Working out which side chains suit a mixed greasy and basic surface

The target is a response regulator transcription factor from Bacillota, a family of proteins that switch genes on or off in response to signals. The chosen site poses a chemical problem with two halves. One half is greasy: F16, F21, Y22, I70, I71 and Y74 offer rings and aliphatic side chains. The other is basic, with K19, K67 and R82 close by. A binder must bury oily groups against the first without wasting charge on the second, and it can also reach exposed backbone, as at N52.

Target sequence: MKNDESITFTTNERKFVNKLFYIDKIKNNSNKEILSKREKEVLQVLSQGLSNKEIAENLNISLATVKTHIIKIYSKLNVSSRVQAVEKAKKLSLL

The binder is a nanobody. Residues in both chains are numbered sequentially along the sequence shown, not by an antibody scheme.

Starting binder sequence: EVQLLESGGGLVQPGGSLRLSCAASGRTISDLVMAWFRQAPGKERELVSEIILDGITKYADSVKGRFTISRDNSKNTLYLQMNSLKPEDTAVYYCNALDFPDDGIVEYWGQGTLVTVSS

Folding the sequences together gives this model.
Amino acid sequence: MKNDESITFTTNERKFVNKLFYIDKIKNNSNKEILSKREKEVLQVLSQGLSNKEIAENLNISLATVKTHIIKIYSKLNVSSRVQAVEKAKKLSLL
Amino acid sequence: EVQLLESGGGLVQPGGSLRLSCAASGRTISDLVMAWFRQAPGKERELVSEIILDGITKYADSVKGRFTISRDNSKNTLYLQMNSLKPEDTAVYYCNALDFPDDGIVEYWGQGTLVTVSS
């Protein structure tokens, strides 16, 4: 299998992430805004190229909390990578 | 790299109980989204239960009230307590982990443990 990142990771990871119970519940319980205020803050810093650890330090939150926000961002934008998240966010004028 | 090893499966009578374990190595499970899936003969693999990084748990409707997912970070082990077992719970049960590194998503699977519920 060739190392083509756009084919293998994106398709399988999207299907699996979309099947998580947690993400479906959040969509049902939170509506109107695509991203919460905290998710927008994480997305902004993520778009600047910071690692998960650097995001955690920048926002003074735990690494686990950063990853939880990334899970929500990826699910809400229907993406599975930072490049996809940044591009989708630009199309939606979230950046 | 994360390695997942399930145990605790076996043959049990209807109404019985089993506790499945999934020992993880290579990473601390507190950094991972952990889940149990199952696959009955002739059926597709289905999500049974999940526990996310902040400890929130969710269950498929078919197992609510009977199954409990939990983890012990000190033993780096995920559990599934299965009570009031029914023949319909017969399946291979798989441990699953998701990590969200700086970019992308990484998924890990165990090899599975067989649970048979039969009189």
């Amino acid at each position: 299998m060739k190392n083509d990142e756009s084919i293998t990771f994106t398709t399988n990871e999207r299907k699996f992430v979309n099947k998580l119970f947690y993400i479906d519940k959040i969509k049902n319980n939170s509506n109107k805004e695509i991203l919460s205020k905290r998710e927008k803050e994480v997305l902004q810093v993520l778009s600047q190229g910071l690692s998960n650890k650097e995001i955690a330090e920048n926002l003074n939150i735990s690494l686990a909390t950063v990853k939880t926000h990334i899970i929500k961002i990826y699910s809400k934008l229907n993406v599975s990578s930072r490049v996809q998240a940044v591009e989708k966010a630009k199309k939606l004028s979230l950046l | 790299e994360v390695q997942l090893l399930e145990s605790g499966g076996g043959l049990v009578q209807p109404g019985g109980s089993l506790r499945l374990s999934c020992a993880a190595s290579g990473r601390t499970i507190s950094d991972l989204v952990m889940a149990w899936f199952r696959q009955a003969p002739g059926k597709e693999r289905e999500l049974v239960s999940e526990i996310i990084l902040d400890g929130i748990t969710k269950y498929a409707d078919s197992v609510k009230g009977r199954f409990t997912i939990s983890r012990d970070n000190s033993k780096n082990t995920l559990y599934l307590q299965m009570n009031s077992l029914k023949p319909e719970d017969t399946a291979v049960y798989y441990c699953n982990a998701l990590d969200f590194p700086d970019d992308g998503i990484v998924e890990y699977w165990g090899q599975g443990t067989l649970v048979t519920v039969s009189s």

All the effects below are read from computer-predicted structures and scored at the modelled interface; nothing here is measured. The starting design is the first baseline, and each mutant is compared with the best design so far.

Problem: CDR2 of the binder lies over the target's helices. What happens if two neighbours there trade identities, I52L and L53I, while CDR3 takes N96R?

Solution: With I52L, L53I and N96R, predicted affinity rises, and this mutant becomes the baseline. L52 still packs against target Y22, as I52 did. I53 now reaches A64 and I71 as well as K67, where L53 met only K67. R96 makes no steady contact, but binder D31 gains a salt bridge with target K67. The wider greasy contact at 53 probably helps, though the three mutations came together.

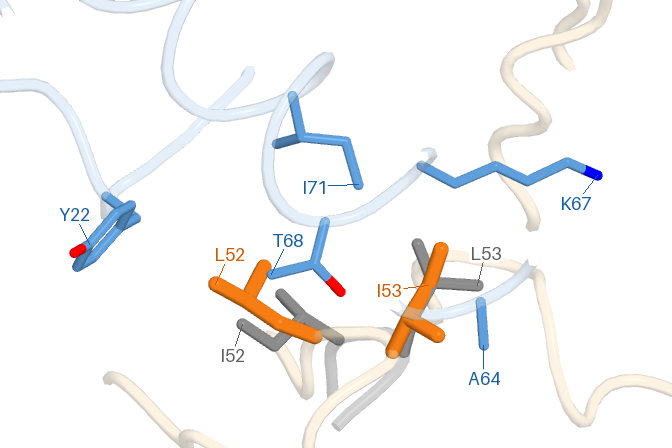
I52L and L53I in close-up, old side chains gray and new ones orange, with target Y22, A64, K67, T68 and I71 in blue. These views use one predicted model apiece and draw its polar contacts as dashes; the discussion ignores those that don't recur across predictions.

Problem: Can the same region take more polar groups, with I53R and Y59N in CDR2 and F100D in CDR3?

Solution: The mutant carrying I53R, Y59N and F100D is far inferior by the score, so the baseline stays. In the baseline, I53 lies on target A64, K67 and I71, Y59 only grazes F21, and F100 packs against I71 and Y74 while its backbone hydrogen-bonds to N52. The mutant gives no trustworthy pose, so its own contacts cannot be read. A likely reason is that an acid at 100 suits a greasy patch badly.

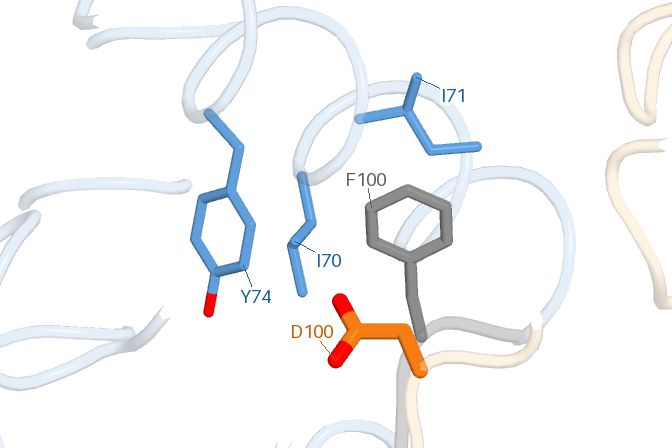
F100D laid onto the earlier design's pose, with target I70, I71 and Y74.

Problem: Would a gentler change at 100 do, keeping the ring with F100Y, if D103T is made beside it in CDR3?

Solution: F100Y with D103T scores far lower in predicted affinity, and the baseline is kept. F100 had its ring on target I71 and Y74, and D103 made only slight contact with R82. No reliable pose emerges for the mutant. Threonine gives up a negative charge near a basic residue, which may be the costlier change, but this pair cannot settle it.

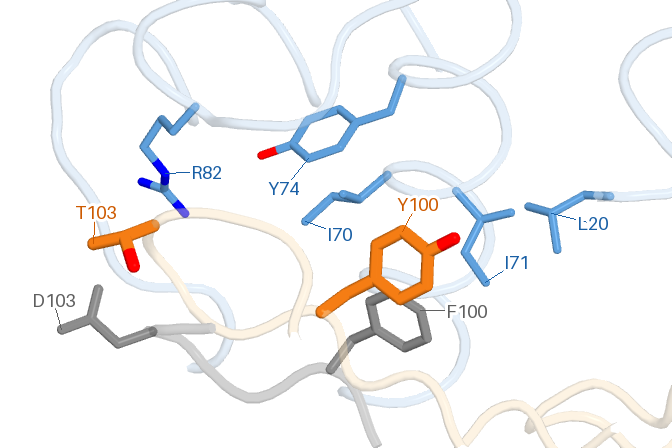
F100Y and D103T in close-up, with target L20, I70, I71, Y74 and R82.

Problem: What if the acid in CDR3 moves along by one, through D99L and F100E?

Solution: For D99L plus F100E the modelled interface deteriorates badly, and the baseline is unchanged. D99 forms a salt bridge with target K67, while F100 covers I71 and Y74. The mutant has no dependable pose. The swap appears to put each kind of chemistry in the wrong place: leucine cannot pair with a lysine's charge, and glutamate is poorly matched to a greasy patch.

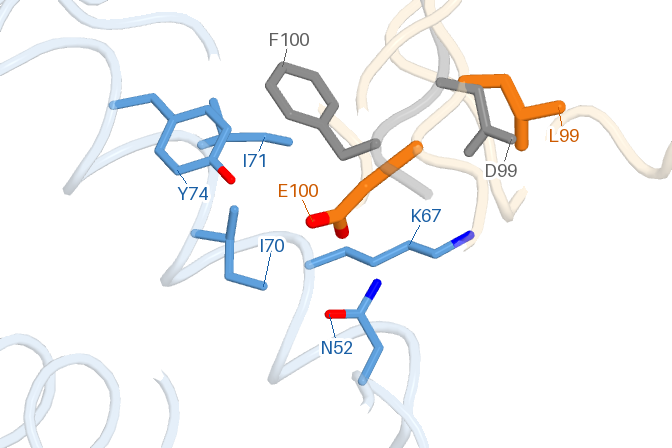
F100E and D99L laid onto the earlier design's pose, with target N52, K67, I70, I71 and Y74.

Problem: F100Y returns, this time with K58A in CDR2. Does the company it keeps matter?

Solution: Predicted affinity is higher with K58A and F100Y, and the mutant becomes the new baseline. A58 keeps contact with target F21 but gives up Y22. Y100 holds the backbone hydrogen bond to N52 and the packing on I71 and Y74, and adds I70. The pose shifts too: binder F37 now packs against F16 and K19, and R96 hydrogen-bonds to the backbone of F16. Tyrosine retains the aromatic ring, which fits its being accepted here, but the gain belongs to the pair.

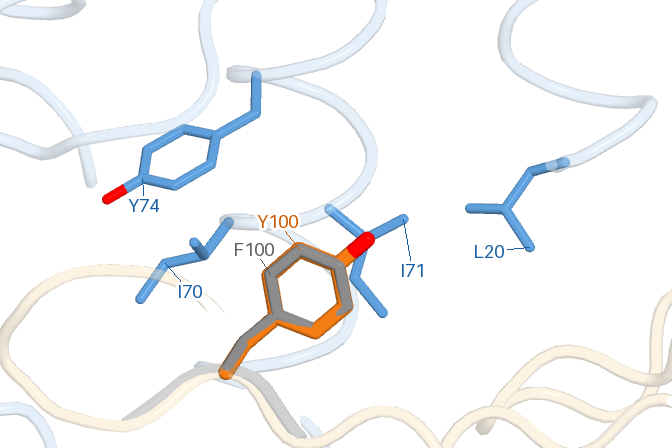
F100Y, with the old binder laid onto the new pose, and target L20, I70, I71 and Y74.

Problem: Now charge is added in CDR1 with S30D and removed in CDR2 with D54N. Which way does the balance fall?

Solution: The S30D and D54N mutant is superior by the score and is carried forward as the baseline. Yet D30 only brushes target A64, just as S30 did, and N54 keeps its packing on T68 while losing D54's salt bridge with K72. On paper that is a loss, so the contacts do not explain the gain.

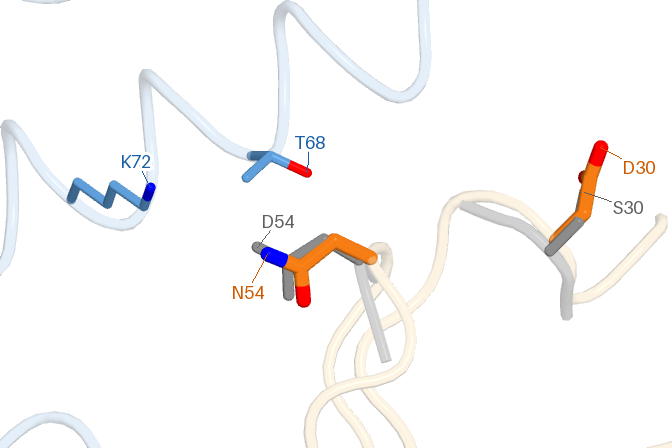
D54N and S30D in close-up, with target T68 and K72.

Problem: How much freedom is there at I29V in CDR1 and G104P in CDR3?

Solution: I29V and G104P together send predicted affinity down sharply, and the baseline holds. I29 has no steady contact with the target, and G104 only skims Y74, S80 and S81. The mutant's pose is not credible enough to interpret. The added bulk at 104, where glycine has no side chain, is the likelier trouble.

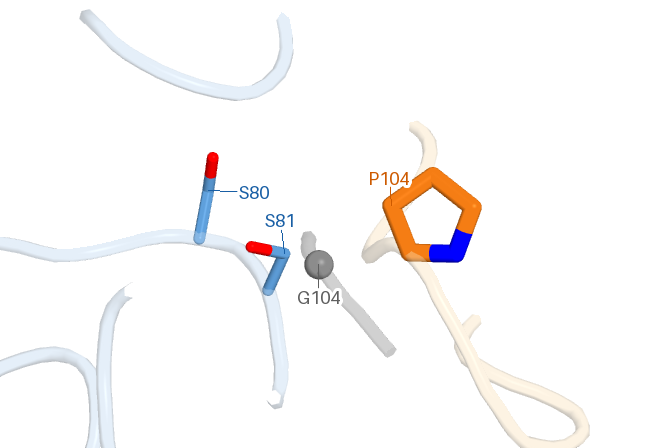
G104P in close-up, with target S80 and S81.

Problem: L98M and V106T are both modest changes in CDR3. Are they modest in effect?

Solution: They are not: with L98M and V106T the modelled interface is far worse, and the baseline stays. L98 packs on target V17 and L20; M98 meets N18 and L20 instead. Residue 106 has no steady contact either way. Elsewhere, R96 loses its hydrogen bond to the backbone of F16, I105 loses V17, and E107 loses F16. Methionine is still greasy, so polarity at 98 does not account for so wide a loss.

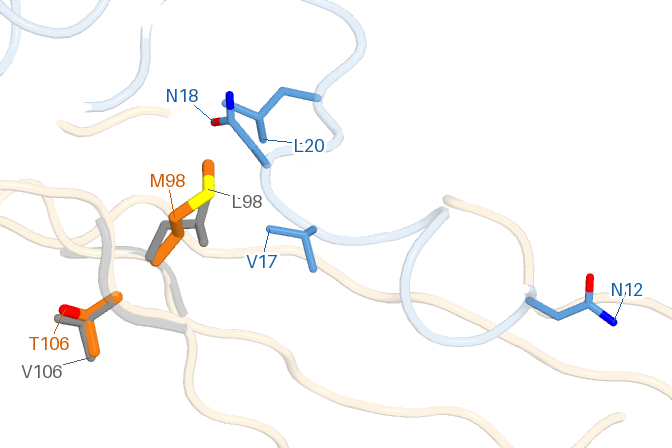
L98M and V106T in close-up, with target N12, V17, N18 and L20.

Problem: What follows if D30S undoes an earlier mutation while P101G and D103T alter CDR3?

Solution: Predicted affinity falls steeply for D30S, P101G and D103T, so the baseline remains. The pose shifts. P101's backbone hydrogen bond to target N52 fades to slight contact at G101, though T103 gains a backbone-to-backbone hydrogen bond with R82. D31 no longer packs on A64 and K67, and E107 leaves F16. Losing the acid at 103 beside a basic residue may outweigh the new bond.

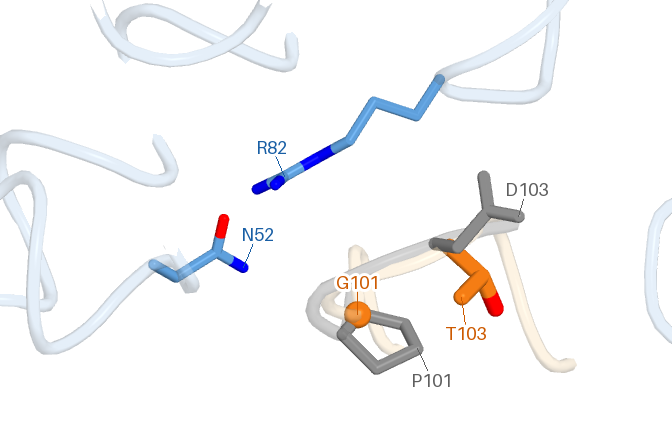
D103T and P101G, with the old binder laid onto the new pose, and target N52 and R82.

Problem: Leave D30 in place and make only P101G and D103T. Is the result any different?

Solution: P101G with D103T is still inferior by the score, though by less than before, and the baseline is kept. Residues 101 and 103 change contacts just as in the previous mutant. This time binder L47 leaves target L20 and F21 for F16, F37 loses K19, and E50 comes near E13, an unfavourable meeting of like charges. Since the two mutants differ only at 30, D30 seems worth keeping in this setting, perhaps because its negative charge suits a lysine-rich surface.

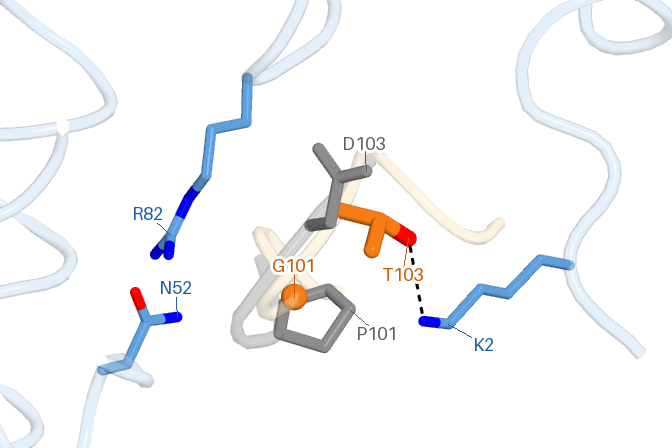
D103T and P101G, with the old binder laid onto the new pose, and target K2, N52 and R82.

Problem: Does the hydroxyl at 100 matter? Y100F removes it, alongside L52M and Y59S in CDR2.

Solution: In the mutant with L52M, Y59S and Y100F, predicted affinity is lower, and the baseline is retained. F100 keeps the backbone hydrogen bond to target N52 and the packing on I71 and Y74 but drops I70. M52 adds I71 to Y22, and S59 grazes F21 as Y59 did. F37 loses K19, L98 loses V17, and E107 loses its hydrogen bond to the backbone of V17. The slightly smaller ring may contribute, but three mutations share the result.

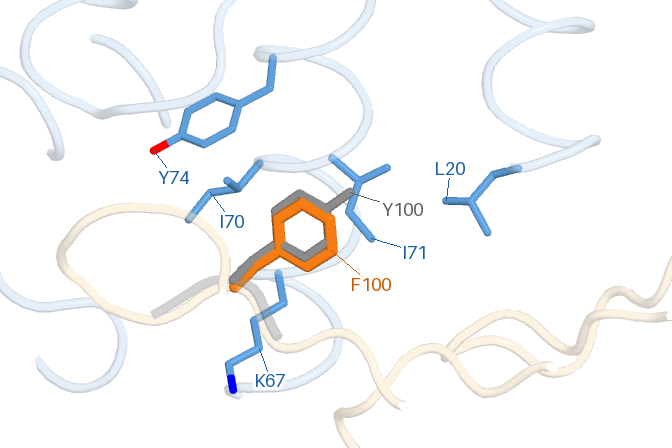
Y100F in close-up, with target L20, K67, I70, I71 and Y74.

Problem: Can E50Y, Y100M and G104Q replace three quite different side chains at once?

Solution: E50Y, Y100M and G104Q leave the modelled interface much poorer, and the baseline stands. E50 packs on target L20 and F21 and hydrogen-bonds to the backbone of F21 and Y22; Y100 covers I70, I71 and Y74; G104 makes only passing contact. No firm pose is predicted, so the blame cannot be divided. Methionine's lack of an aromatic ring at 100 is one plausible cost.

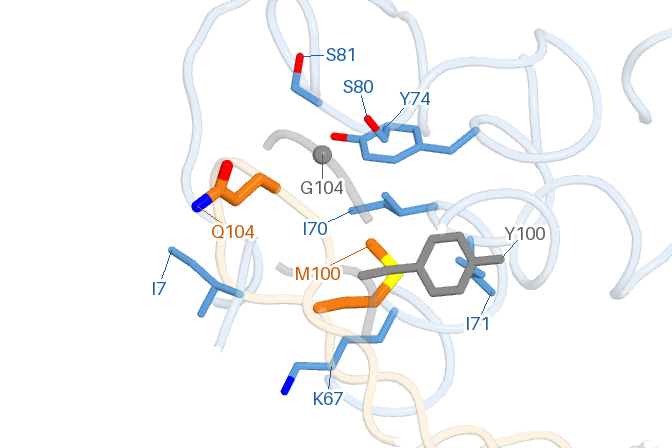
Y100M and G104Q in close-up, with target I7, K67, I70, I71, Y74, S80 and S81.

Problem: What do the acids of CDR3 contribute, if D102Y and E107T are made with L52M in CDR2?

Solution: The L52M, D102Y and E107T mutant is far inferior by the score, leaving the baseline as it was. D102 packs on target S51, hydrogen-bonds to the backbone of N52, and uses its own backbone to bond R82. E107 packs on F16 and V17 and hydrogen-bonds to V17's backbone; L52 sits on Y22. The mutant's placement is too uncertain to compare. Tyrosine is larger than aspartate and uncharged, a doubtful fit for 102.

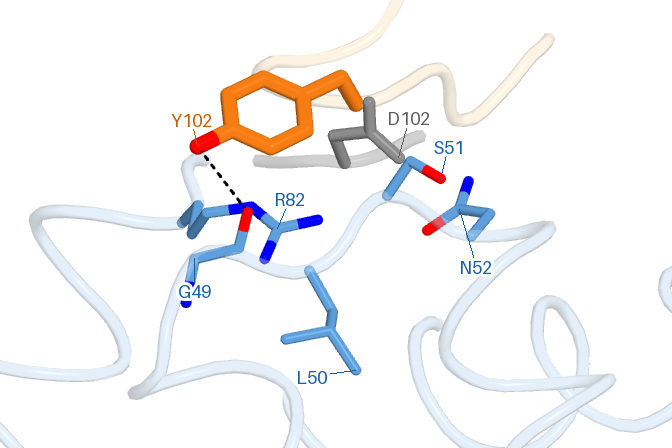
D102Y in close-up, with target G49, L50, S51, N52 and R82.

Problem: Would E50L, I53G and E107N trade polar contacts for something better?

Solution: Predicted affinity drops heavily with E50L, I53G and E107N, and the baseline does not change. The binder settles in a different pose. L50 packs on target F16 alone, G53 merely touches A64, and N107 grazes N3, D4 and I7. Leucine's side chain cannot hydrogen-bond as E50's does to the backbone of F21 and Y22, which probably hurts, though the other two mutations lose contacts as well.

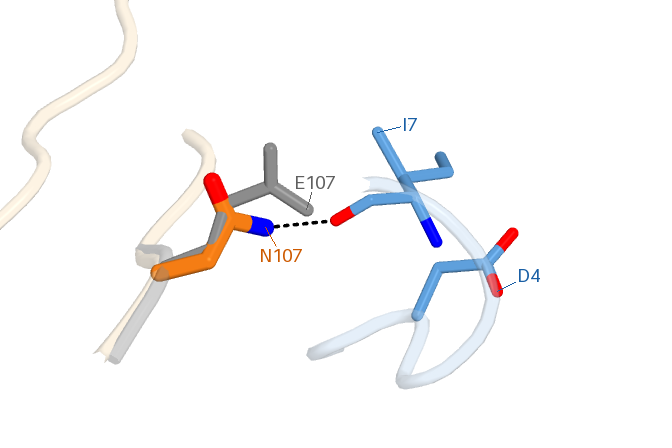
E107N, with the old binder laid onto the new pose, and target D4 and I7.

Problem: If D103T removes an acid, can G104E supply one next door?

Solution: Apparently not: D103T with G104E makes the modelled interface far worse, and the baseline is kept. D103 lightly touches target S81 and R82, and G104 lightly touches Y74, S80 and S81. The mutant yields no convincing pose. Glutamate brings bulk as well as charge to a spot held by glycine, so it is probably no simple substitute.

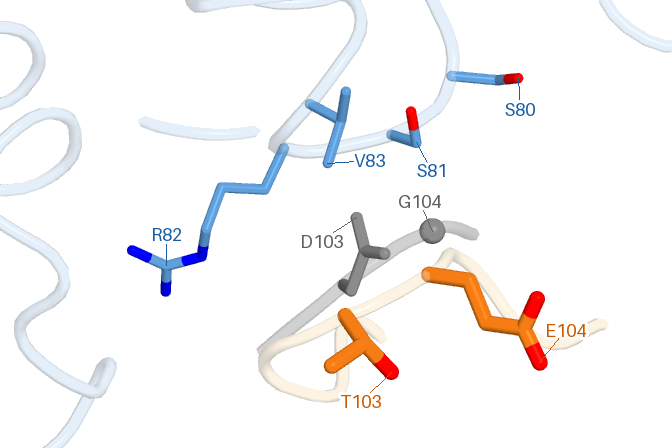
D103T and G104E in close-up, with target S80, S81, R82 and V83.

Problem: Finally, N54D restores an earlier aspartate in CDR2, together with D103T. Does the old residue help?

Solution: N54D and D103T bring a large fall in predicted affinity, and the baseline is left in place. D54 packs on target T68 just as N54 does. T103 swaps its slight contact with S81 and R82 for one with I7, the pose shifts, and P101 loses its backbone hydrogen bond to N52. The missing charge at 103 is the likelier cause, since D54 was present in an earlier baseline.

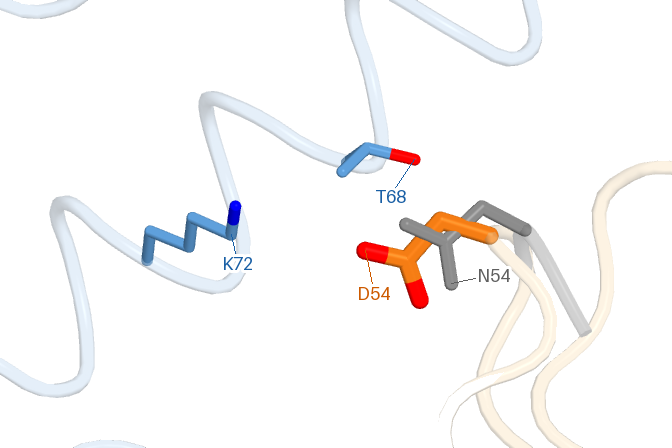
N54D in close-up, with target T68 and K72.

The best design overall is therefore the mutant that brought in S30D and D54N. It also carries I52L, L53I, N96R, K58A and F100Y, and its predicted affinity is far higher than the starting design's.

Final binder sequence: EVQLLESGGGLVQPGGSLRLSCAASGRTIDDLVMAWFRQAPGKERELVSEILINGITAYADSVKGRFTISRDNSKNTLYLQMNSLKPEDTAVYYCRALDYPDDGIVEYWGQGTLVTVSS

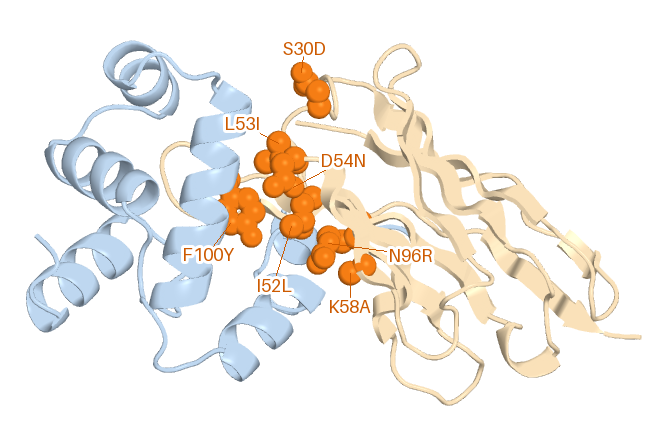
The whole final complex, target pale blue and binder pale orange, with the side chains that differ from the start as orange spheres.

What does this target want from a binder? The predictions favor an aromatic residue at 100, over I70, I71 and Y74; tyrosine is in the best design, phenylalanine is workable, and acids there fared badly in every mutant that had them. They favor greasy side chains at 52, 53 and 98, with isoleucine at 53 and leucine at 98 in the best design. They favor acids where the target offers lysine, arginine or open backbone: D31 and D99 pair with K67, E50 and E107 reach the backbone of F21, Y22 and V17, and D102 reaches that of N52. D103 deserves particular care, because every mutant with threonine there scored worse, though always with another mutation present. Glycine at 104 is best left alone, as proline, glutamine and glutamate all appeared in mutants that failed heavily, and P101 is best kept for its backbone bond to N52. Avoid acids on the greasy patch, bulk at 104, and the loss of acids facing the basic side. Most mutations were tested in company, so these are leanings to test, not rules.